Antibody Fv variants against a DUF4160 domain-containing protein

The target was a bacterial DUF4160 domain-containing protein, possibly a single domain of it. The site lay across its C-terminal helical region and neighbouring loops.

Target sequence: MPKALLDFMGYTFYFYSEEGNEPVHVHVSKGKPSDNAAKFWIKRDSIELERRGNIPQKDLKRIQKYICANRADIIARWYEYFGL

Starting Fv: VH: QVQLVQSGAEVKKPGASVKVSCKAFGYTFTHHAIHWVRQAPGQGLEWVGWINPKNGRTNYAQKFQGRVTMTRDTSISTAYMELSRLRSDDTAVYYCARFERSYYFATYFVYWGQGTMVTVSS VL: DIQMTQSPSSVSASVGDRVTIACRASQSVGDDLNWYQQRPGKAPQLLIYAASRLQSGVPSRFSGSGSGTDFTLTINSLQPEDFATYYCQQTFYLRPTFGGGTKLEIK

This is the structural model for those sequences.
Amino acid sequence: MPKALLDFMGYTFYFYSEEGNEPVHVHVSKGKPSDNAAKFWIKRDSIELERRGNIPQKDLKRIQKYICANRADIIARWYEYFGL
Amino acid sequence: QVQLVQSGAEVKKPGASVKVSCKAFGYTFTHHAIHWVRQAPGQGLEWVGWINPKNGRTNYAQKFQGRVTMTRDTSISTAYMELSRLRSDDTAVYYCARFERSYYFATYFVYWGQGTMVTVSS
Amino acid sequence: DIQMTQSPSSVSASVGDRVTIACRASQSVGDDLNWYQQRPGKAPQLLIYAASRLQSGVPSRFSGSGSGTDFTLTINSLQPEDFATYYCQQTFYLRPTFGGGTKLEIK
Repeated sequence: MPKALLDFMGYTFYFYSEEGNEPVHVHVSKGKPSDNAAKFWIKRDSIELERRGNIPQKDLKRIQKYICANRADIIARWYEYFGL
Repeated sequence: QVQLVQSGAEVKKPGASVKVSCKAFGYTFTHHAIHWVRQAPGQGLEWVGWINPKNGRTNYAQKFQGRVTMTRDTSISTAYMELSRLRSDDTAVYYCARFERSYYFATYFVYWGQGTMVTVSS
Repeated sequence: DIQMTQSPSSVSASVGDRVTIACRASQSVGDDLNWYQQRPGKAPQLLIYAASRLQSGVPSRFSGSGSGTDFTLTINSLQPEDFATYYCQQTFYLRPTFGGGTKLEIK
């Protein structure tokens, strides 16, 4: 599973290598990738939480801020992998 | 100057396969996906699929799953689209197009090949 | 795959007219919607990207608007070179899809 961003607060930021038809998104899991990962849609000007997964509420704002600050890097790595 | 040059017209019988090539010039081939779009005579544009030439990954439109294969040869900056079990309704002009991504992440096609006519008839 | 529906399928108009072409997506595509012009025997040419942004070299009489599922291409003061077929395309999903096209004919 390709990493979307560097680890932050013990969380892993990744996307599946699956060839689907979903728009840009990132999975977030405490520690290693898991079935209970959070999922965020990454839009040009915003992010959207699809599911909180195993992220405790206390960590959610800081994780969202980290993703938001790095949207450009996530999008670039997504297209490097899937679409260029 | 960026340019995509496609292979010449093909005439095929039903049940055969066709392989169309798209040679890239004027840019680093592995930095842009190649999309394939077809157009039947008098009809609209129909997206077929893409290939990422850096890693060879592909994605195909649902109606072409199992019949289309996209490949590339990075040593000659060339992408390929092969369509199998051809039918008369596969008669179309097949275009390759370079995937563009702007600095603010809009995506689109600016550079297209000249098109390759594939005619399927008995 | 996301379906893109264009209307009308054809329109007859005169030089100087204003023409509006609609495009509807089966699901929201945000503003990831492009418009292309295609003249007979030629590859498509990009006109509008990101719903409303004009591609370099495209005349200002072309404009795009909309977001989500409903989009419009407007051509103000038609010129002889504008008689062509126009396609919308969504690129929000990994499998980009085109509308069925709108043929603009001289009256």

All structures were modelled, and every effect on binding came from computation rather than experiment. Numbering runs sequentially along each chain and follows no antibody scheme. Binder residues are marked VH or VL, and unmarked residues belong to the target. Each variant was built on and compared with the reference, meaning the best design so far, initially the starting Fv.

1. For VH N52->R, the model expected binding to fall sharply. In CDR-H2, the asparagine had hydrogen-bonded to the backbone of E80 and Y81 and rested against L84. With arginine, the complex could not be placed reliably. A long, charged side chain probably did not fit where a short amide had met the target's main chain. The reference was unchanged.

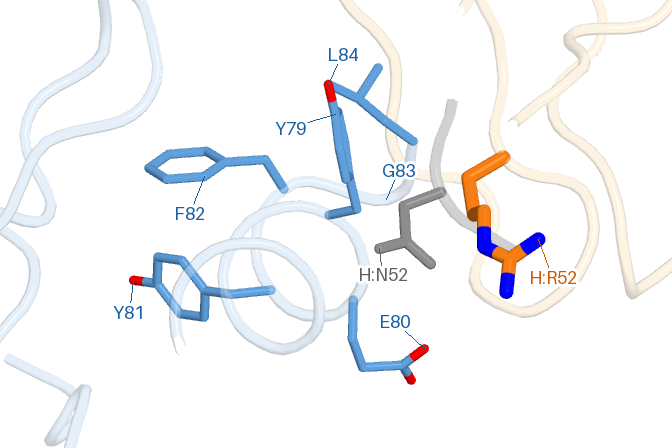
VH N52->R beside target E80, Y81 and L84, with the old side chain gray, the new one orange and the target residues blue. Dashes in these pictures mark polar contacts in a single prediction; the description keeps to bonds found in a majority of the models.

2. Binding was evaluated for VH R57->K + VL G30->D, a pair predicted to help. In CDR-H2, lysine kept the arginine's hydrogen bond to the S17 backbone and its packing against Y81, and exchanged a hydrogen bond to Y81 for a salt bridge with E18. In CDR-L1, where glycine had made no lasting contact, aspartate lay against K43 and formed a salt bridge with it. Either new charge pair could have supplied the gain. Both mutations were carried forward.

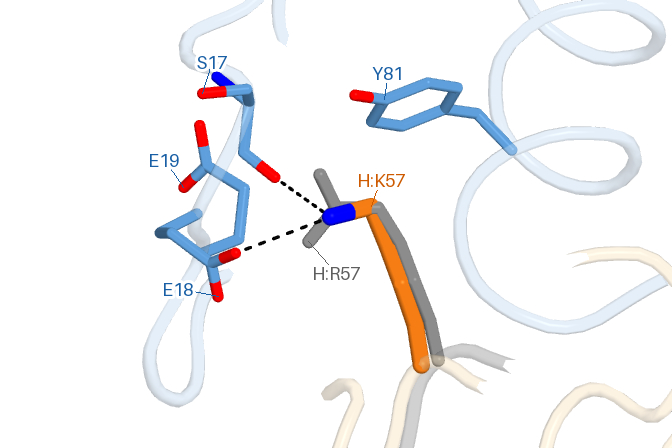
VH R57->K with target S17, E18, E19 and Y81.

3. With VH R101->M + VL A50->E, predicted binding came out far weaker than for the reference. The CDR-H3 arginine had leaned on Y79, while the CDR-L2 alanine had only grazed R44. Glutamate might have seemed a natural partner for R44, but the variant gave no dependable binding geometry, so the loss could not be traced to either change. Neither was kept.

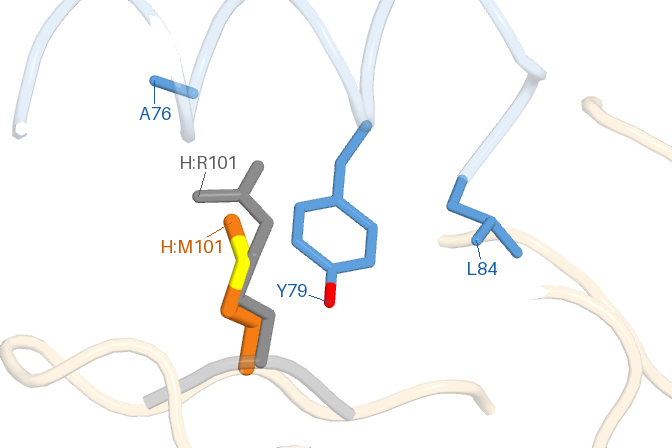
VH R101->M near target A76, Y79 and L84.

4. For VH A33->Y + VL R95->T, the model expected a steep drop in binding. The CDR-H1 alanine had sat against G83, and the CDR-L3 arginine had held N21 through packing and a backbone hydrogen bond. No convincing complex emerged. Tyrosine may have crowded the target's C-terminus, or threonine may have supported N21 poorly. The pair was dropped.

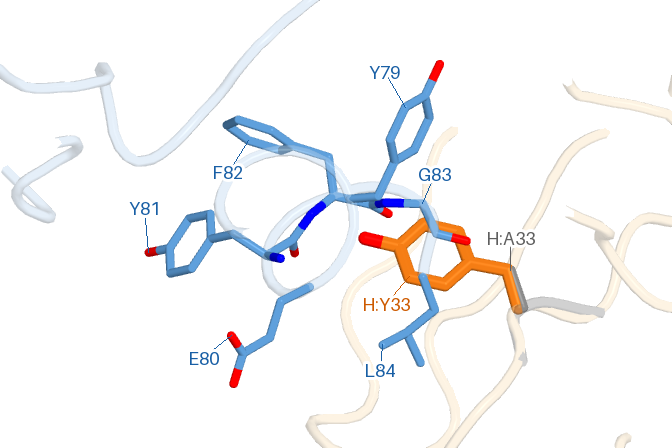
VH A33->Y, laid onto the earlier design's pose, with target Y79 through L84.

5. Binding was evaluated for VL A50->V, which improved it in the model. Valine made firm contact with R44, which alanine had scarcely reached, plausibly because its extra methyl groups closed a gap. Distant contacts also shifted: the VH F105 backbone gained a hydrogen bond to Y79, VH N52 moved from L84 to G83, and VH F99 lost Y79. The benefit therefore need not have been purely local. This variant became the reference.

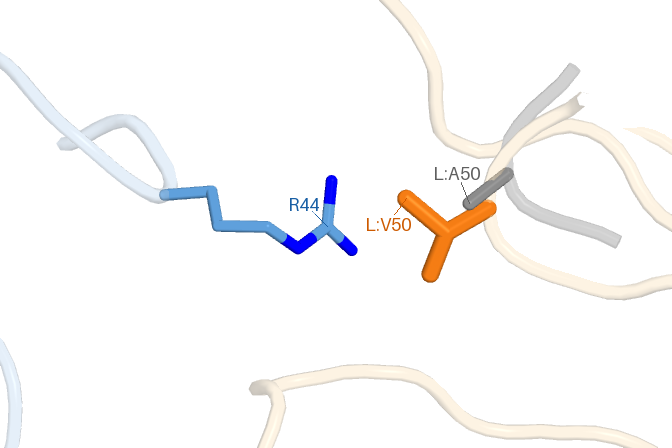
VL A50->V next to target R44.

6. With VH N59->L + VL F92->M, computed binding was weaker than for the reference. The CDR-H2 asparagine had hydrogen-bonded to the G20 backbone, whereas leucine, with no polar side-chain group, found no stable partner. In CDR-L3, methionine covered P23 as phenylalanine had. The missing hydrogen bond was the more visible explanation, although neither mutation was tested alone. Both were discarded.

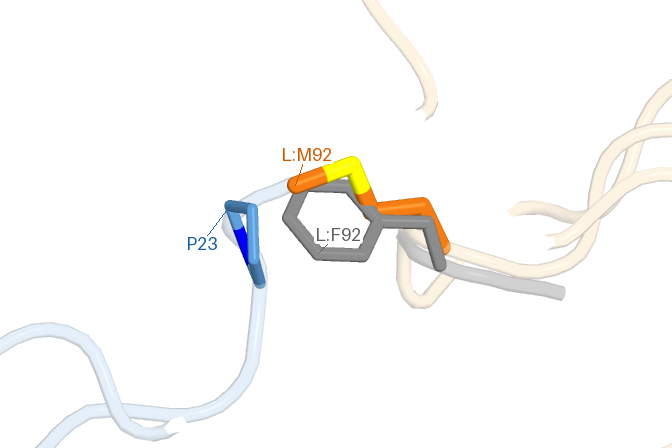
VL F92->M beside target P23.

7. For VL R95->H, the model expected binding to fall. Histidine preserved both the packing and the backbone hydrogen bond with N21, and VL D1 gained a hydrogen bond to the same residue. However, VH N59 lost its bond to the G20 backbone, suggesting that the shorter ring altered how this target loop sat between the chains. Arginine was retained.

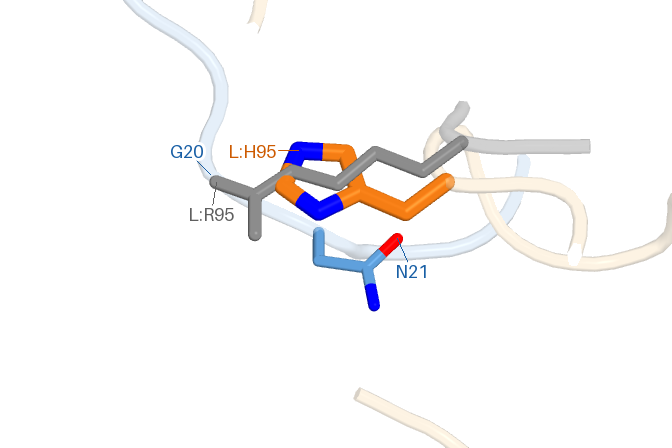
VL R95->H with target G20 and N21.

8. Binding was evaluated for VH N55->V + VL D30->E, which hurt it in the prediction. In CDR-H2, valine could not replace the asparagine's hydrogen bond to the Y81 backbone. Glutamate maintained the aspartate's packing and salt bridge with K43. Elsewhere, VH N59 let go of G20 and VH R101 of L84. Losing bonds to the target's main chain was a plausible cause, though either mutation could have contributed. The reference stood.

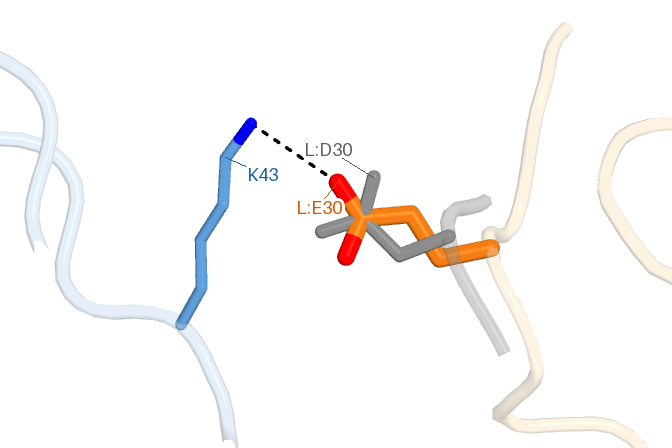
VL D30->E beside target K43.

9. With VH F99->M + VL Y93->S, modelled binding came out much weaker than for the reference. The CDR-H3 phenylalanine had touched L84, and the CDR-L3 tyrosine had lain across N21, E22 and P23. The model could not settle on a bound arrangement. Removing both rings probably took away too much packing surface, and neither mutation was kept.

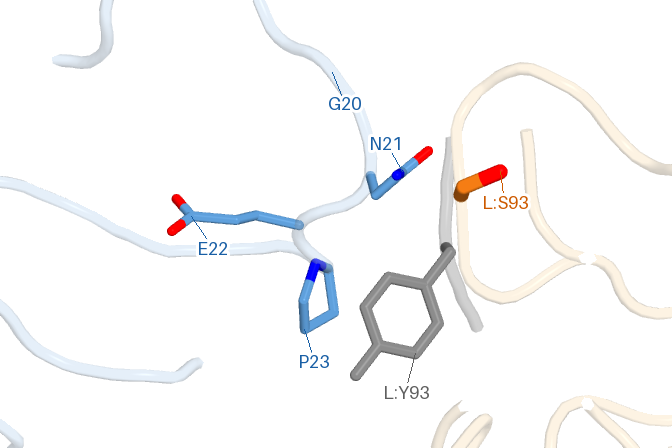
VL Y93->S along target G20 through P23.

10. For VL D32->E + VL F92->I, the model expected a large loss of binding. Glutamate in CDR-L1 still formed the salt bridge with R44, and isoleucine still met P23. The VH F105 backbone lost a hydrogen bond to R44, while VH K57 gained contact with F82. These modest differences did not explain the size of the decline. The pair was rejected.

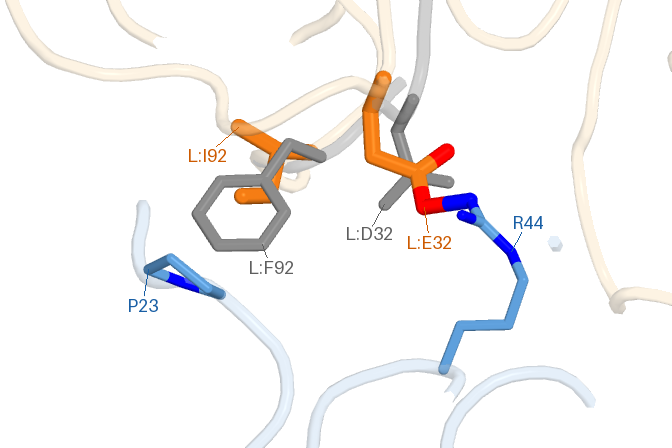
VL D32->E + VL F92->I with target R44 and P23.

11. Binding was evaluated for VH F99->G + VL R95->P, which was predicted to damage it severely. No trustworthy complex was obtained. Glycine removed the ring that had contacted L84, while proline, which restricts the main chain and lacks an amide hydrogen, replaced a residue whose backbone had bonded to N21. Either could have disrupted its loop, and neither was carried forward.

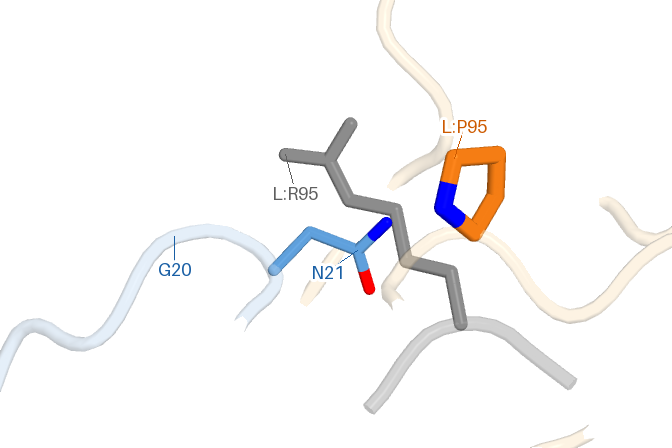
VL R95->P, laid onto the earlier design's pose, near target G20 and N21.

12. With VH N52->G + VH R101->Y, predicted binding was below that of the reference. Glycine gave up the hydrogen bonds to the E80 and Y81 backbone and only brushed G83. Tyrosine stayed against Y79 but lost the arginine's packing on L84 and its hydrogen bond to that residue's backbone. New packing elsewhere, including VH F99 against Y79, apparently did not compensate. Both mutations were dropped.

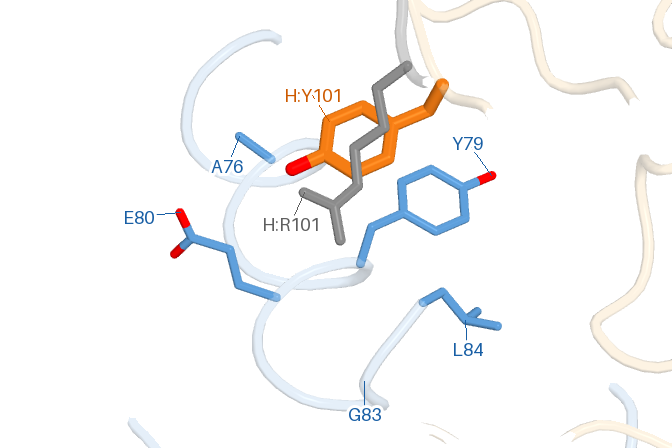
VH R101->Y among target A76, Y79, E80, G83 and L84.

13. For VL L94->M, the model expected binding to hold about level. This CDR-L3 position kept its backbone hydrogen bond to N21 and its contacts with E19, W78 and F82. Methionine added packing against G20 and N21 but left L84, while VH N55 lost its bond to Y81 and VH N52 its contact with G83. Gains and losses seemed to cancel, and the reference kept leucine.

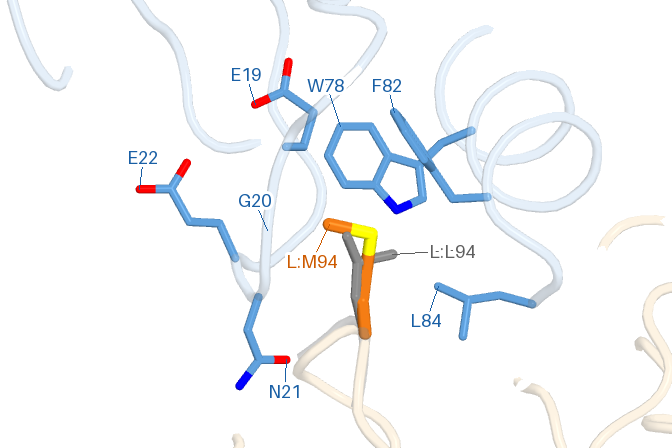
VL L94->M with target E19 through E22, W78, F82 and L84.

14. Binding was evaluated for VH F99->Q + VL R95->S, which greatly weakened it in the model. A polar amide replaced the ring beside L84, and a small serine replaced the arginine lying along N21. The Fv's placement became uncertain. Lost packing at either position would have been consistent with their earlier variants, but the two effects could not be separated. Neither mutation was retained.

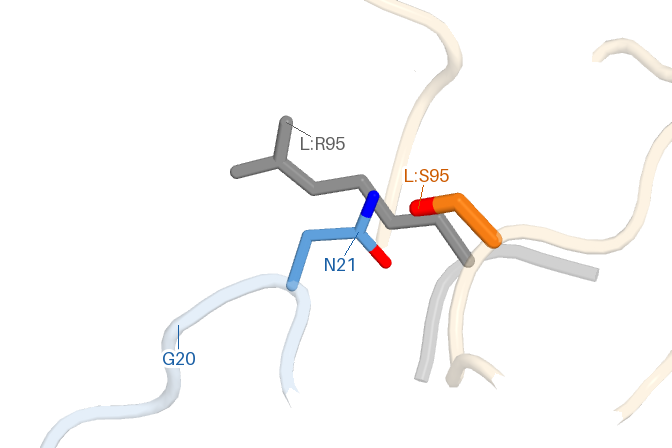
VL R95->S near target G20 and N21.

15. With VL V50->A + VL L94->M, predicted binding came out stronger than for the reference. Alanine gave up the valine's contact with R44. Methionine kept the N21 hydrogen bond and the W78 contact, and reached Y79 instead of E19, F82 and L84. VH N52 shifted its hydrogen bonding from the Y81 backbone to that of F82, and VH W50 gained contact with G83. Valine had been favored alongside leucine, and methionine had been neutral alongside valine, so the two positions appeared interdependent, perhaps through the seating of the whole Fv. Both mutations were kept.

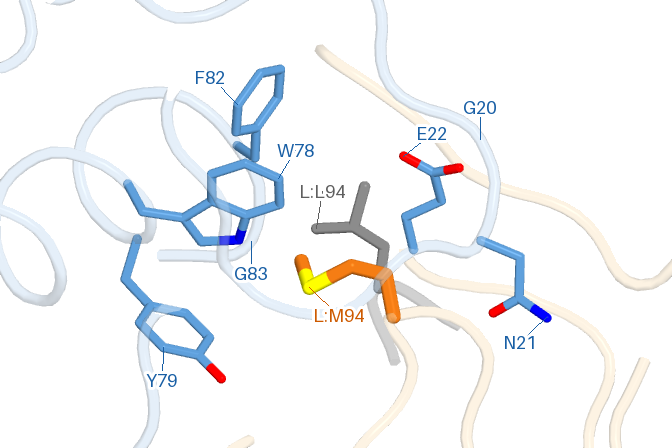
VL L94->M with target residues including N21, W78, Y79 and F82.

Variant 15 was the best overall and was predicted to bind far better than the start, with moderate confidence in its modelled interface. Its net mutations were VH R57->K + VL G30->D + VL L94->M.

Final Fv: VH: QVQLVQSGAEVKKPGASVKVSCKAFGYTFTHHAIHWVRQAPGQGLEWVGWINPKNGKTNYAQKFQGRVTMTRDTSISTAYMELSRLRSDDTAVYYCARFERSYYFATYFVYWGQGTMVTVSS VL: DIQMTQSPSSVSASVGDRVTIACRASQSVDDDLNWYQQRPGKAPQLLIYAASRLQSGVPSRFSGSGSGTDFTLTINSLQPEDFATYYCQQTFYMRPTFGGGTKLEIK

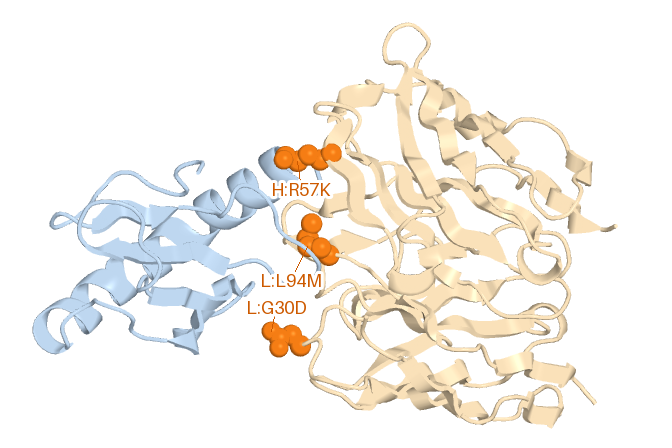
The final complex, with the target pale blue, the binder pale orange and the side chains that differ from the start as orange spheres.

At the target's C-terminal end, the predictions favored short amides that could bond to exposed backbone, at VH N52 and VH N55. Around them, the aromatic VH W50, VH F99 and VH F105 and the long VH R101 covered the helix and tail. On the loop from S17 to P23, the preferred design paired hydrogen bonds from VH K57 and VH N59 with rings at VL F92 and VL Y93 and an arginine at VL R95. Flexible, hydrophobic VL M94 lay against W78 and Y79 and did best with the small VL A50. Charges were complementary, with VL D30 facing K43, VL D31 and VL D32 facing R44, and VH K54 facing E80.

The clearest changes to avoid were VH N52->R and VL R95->H, each tested alone. Paired mutations also argued, less specifically, against removing interface rings, making the backbone-binding asparagines hydrophobic, adding bulk at VH A33 or lengthening the CDR-L1 aspartates.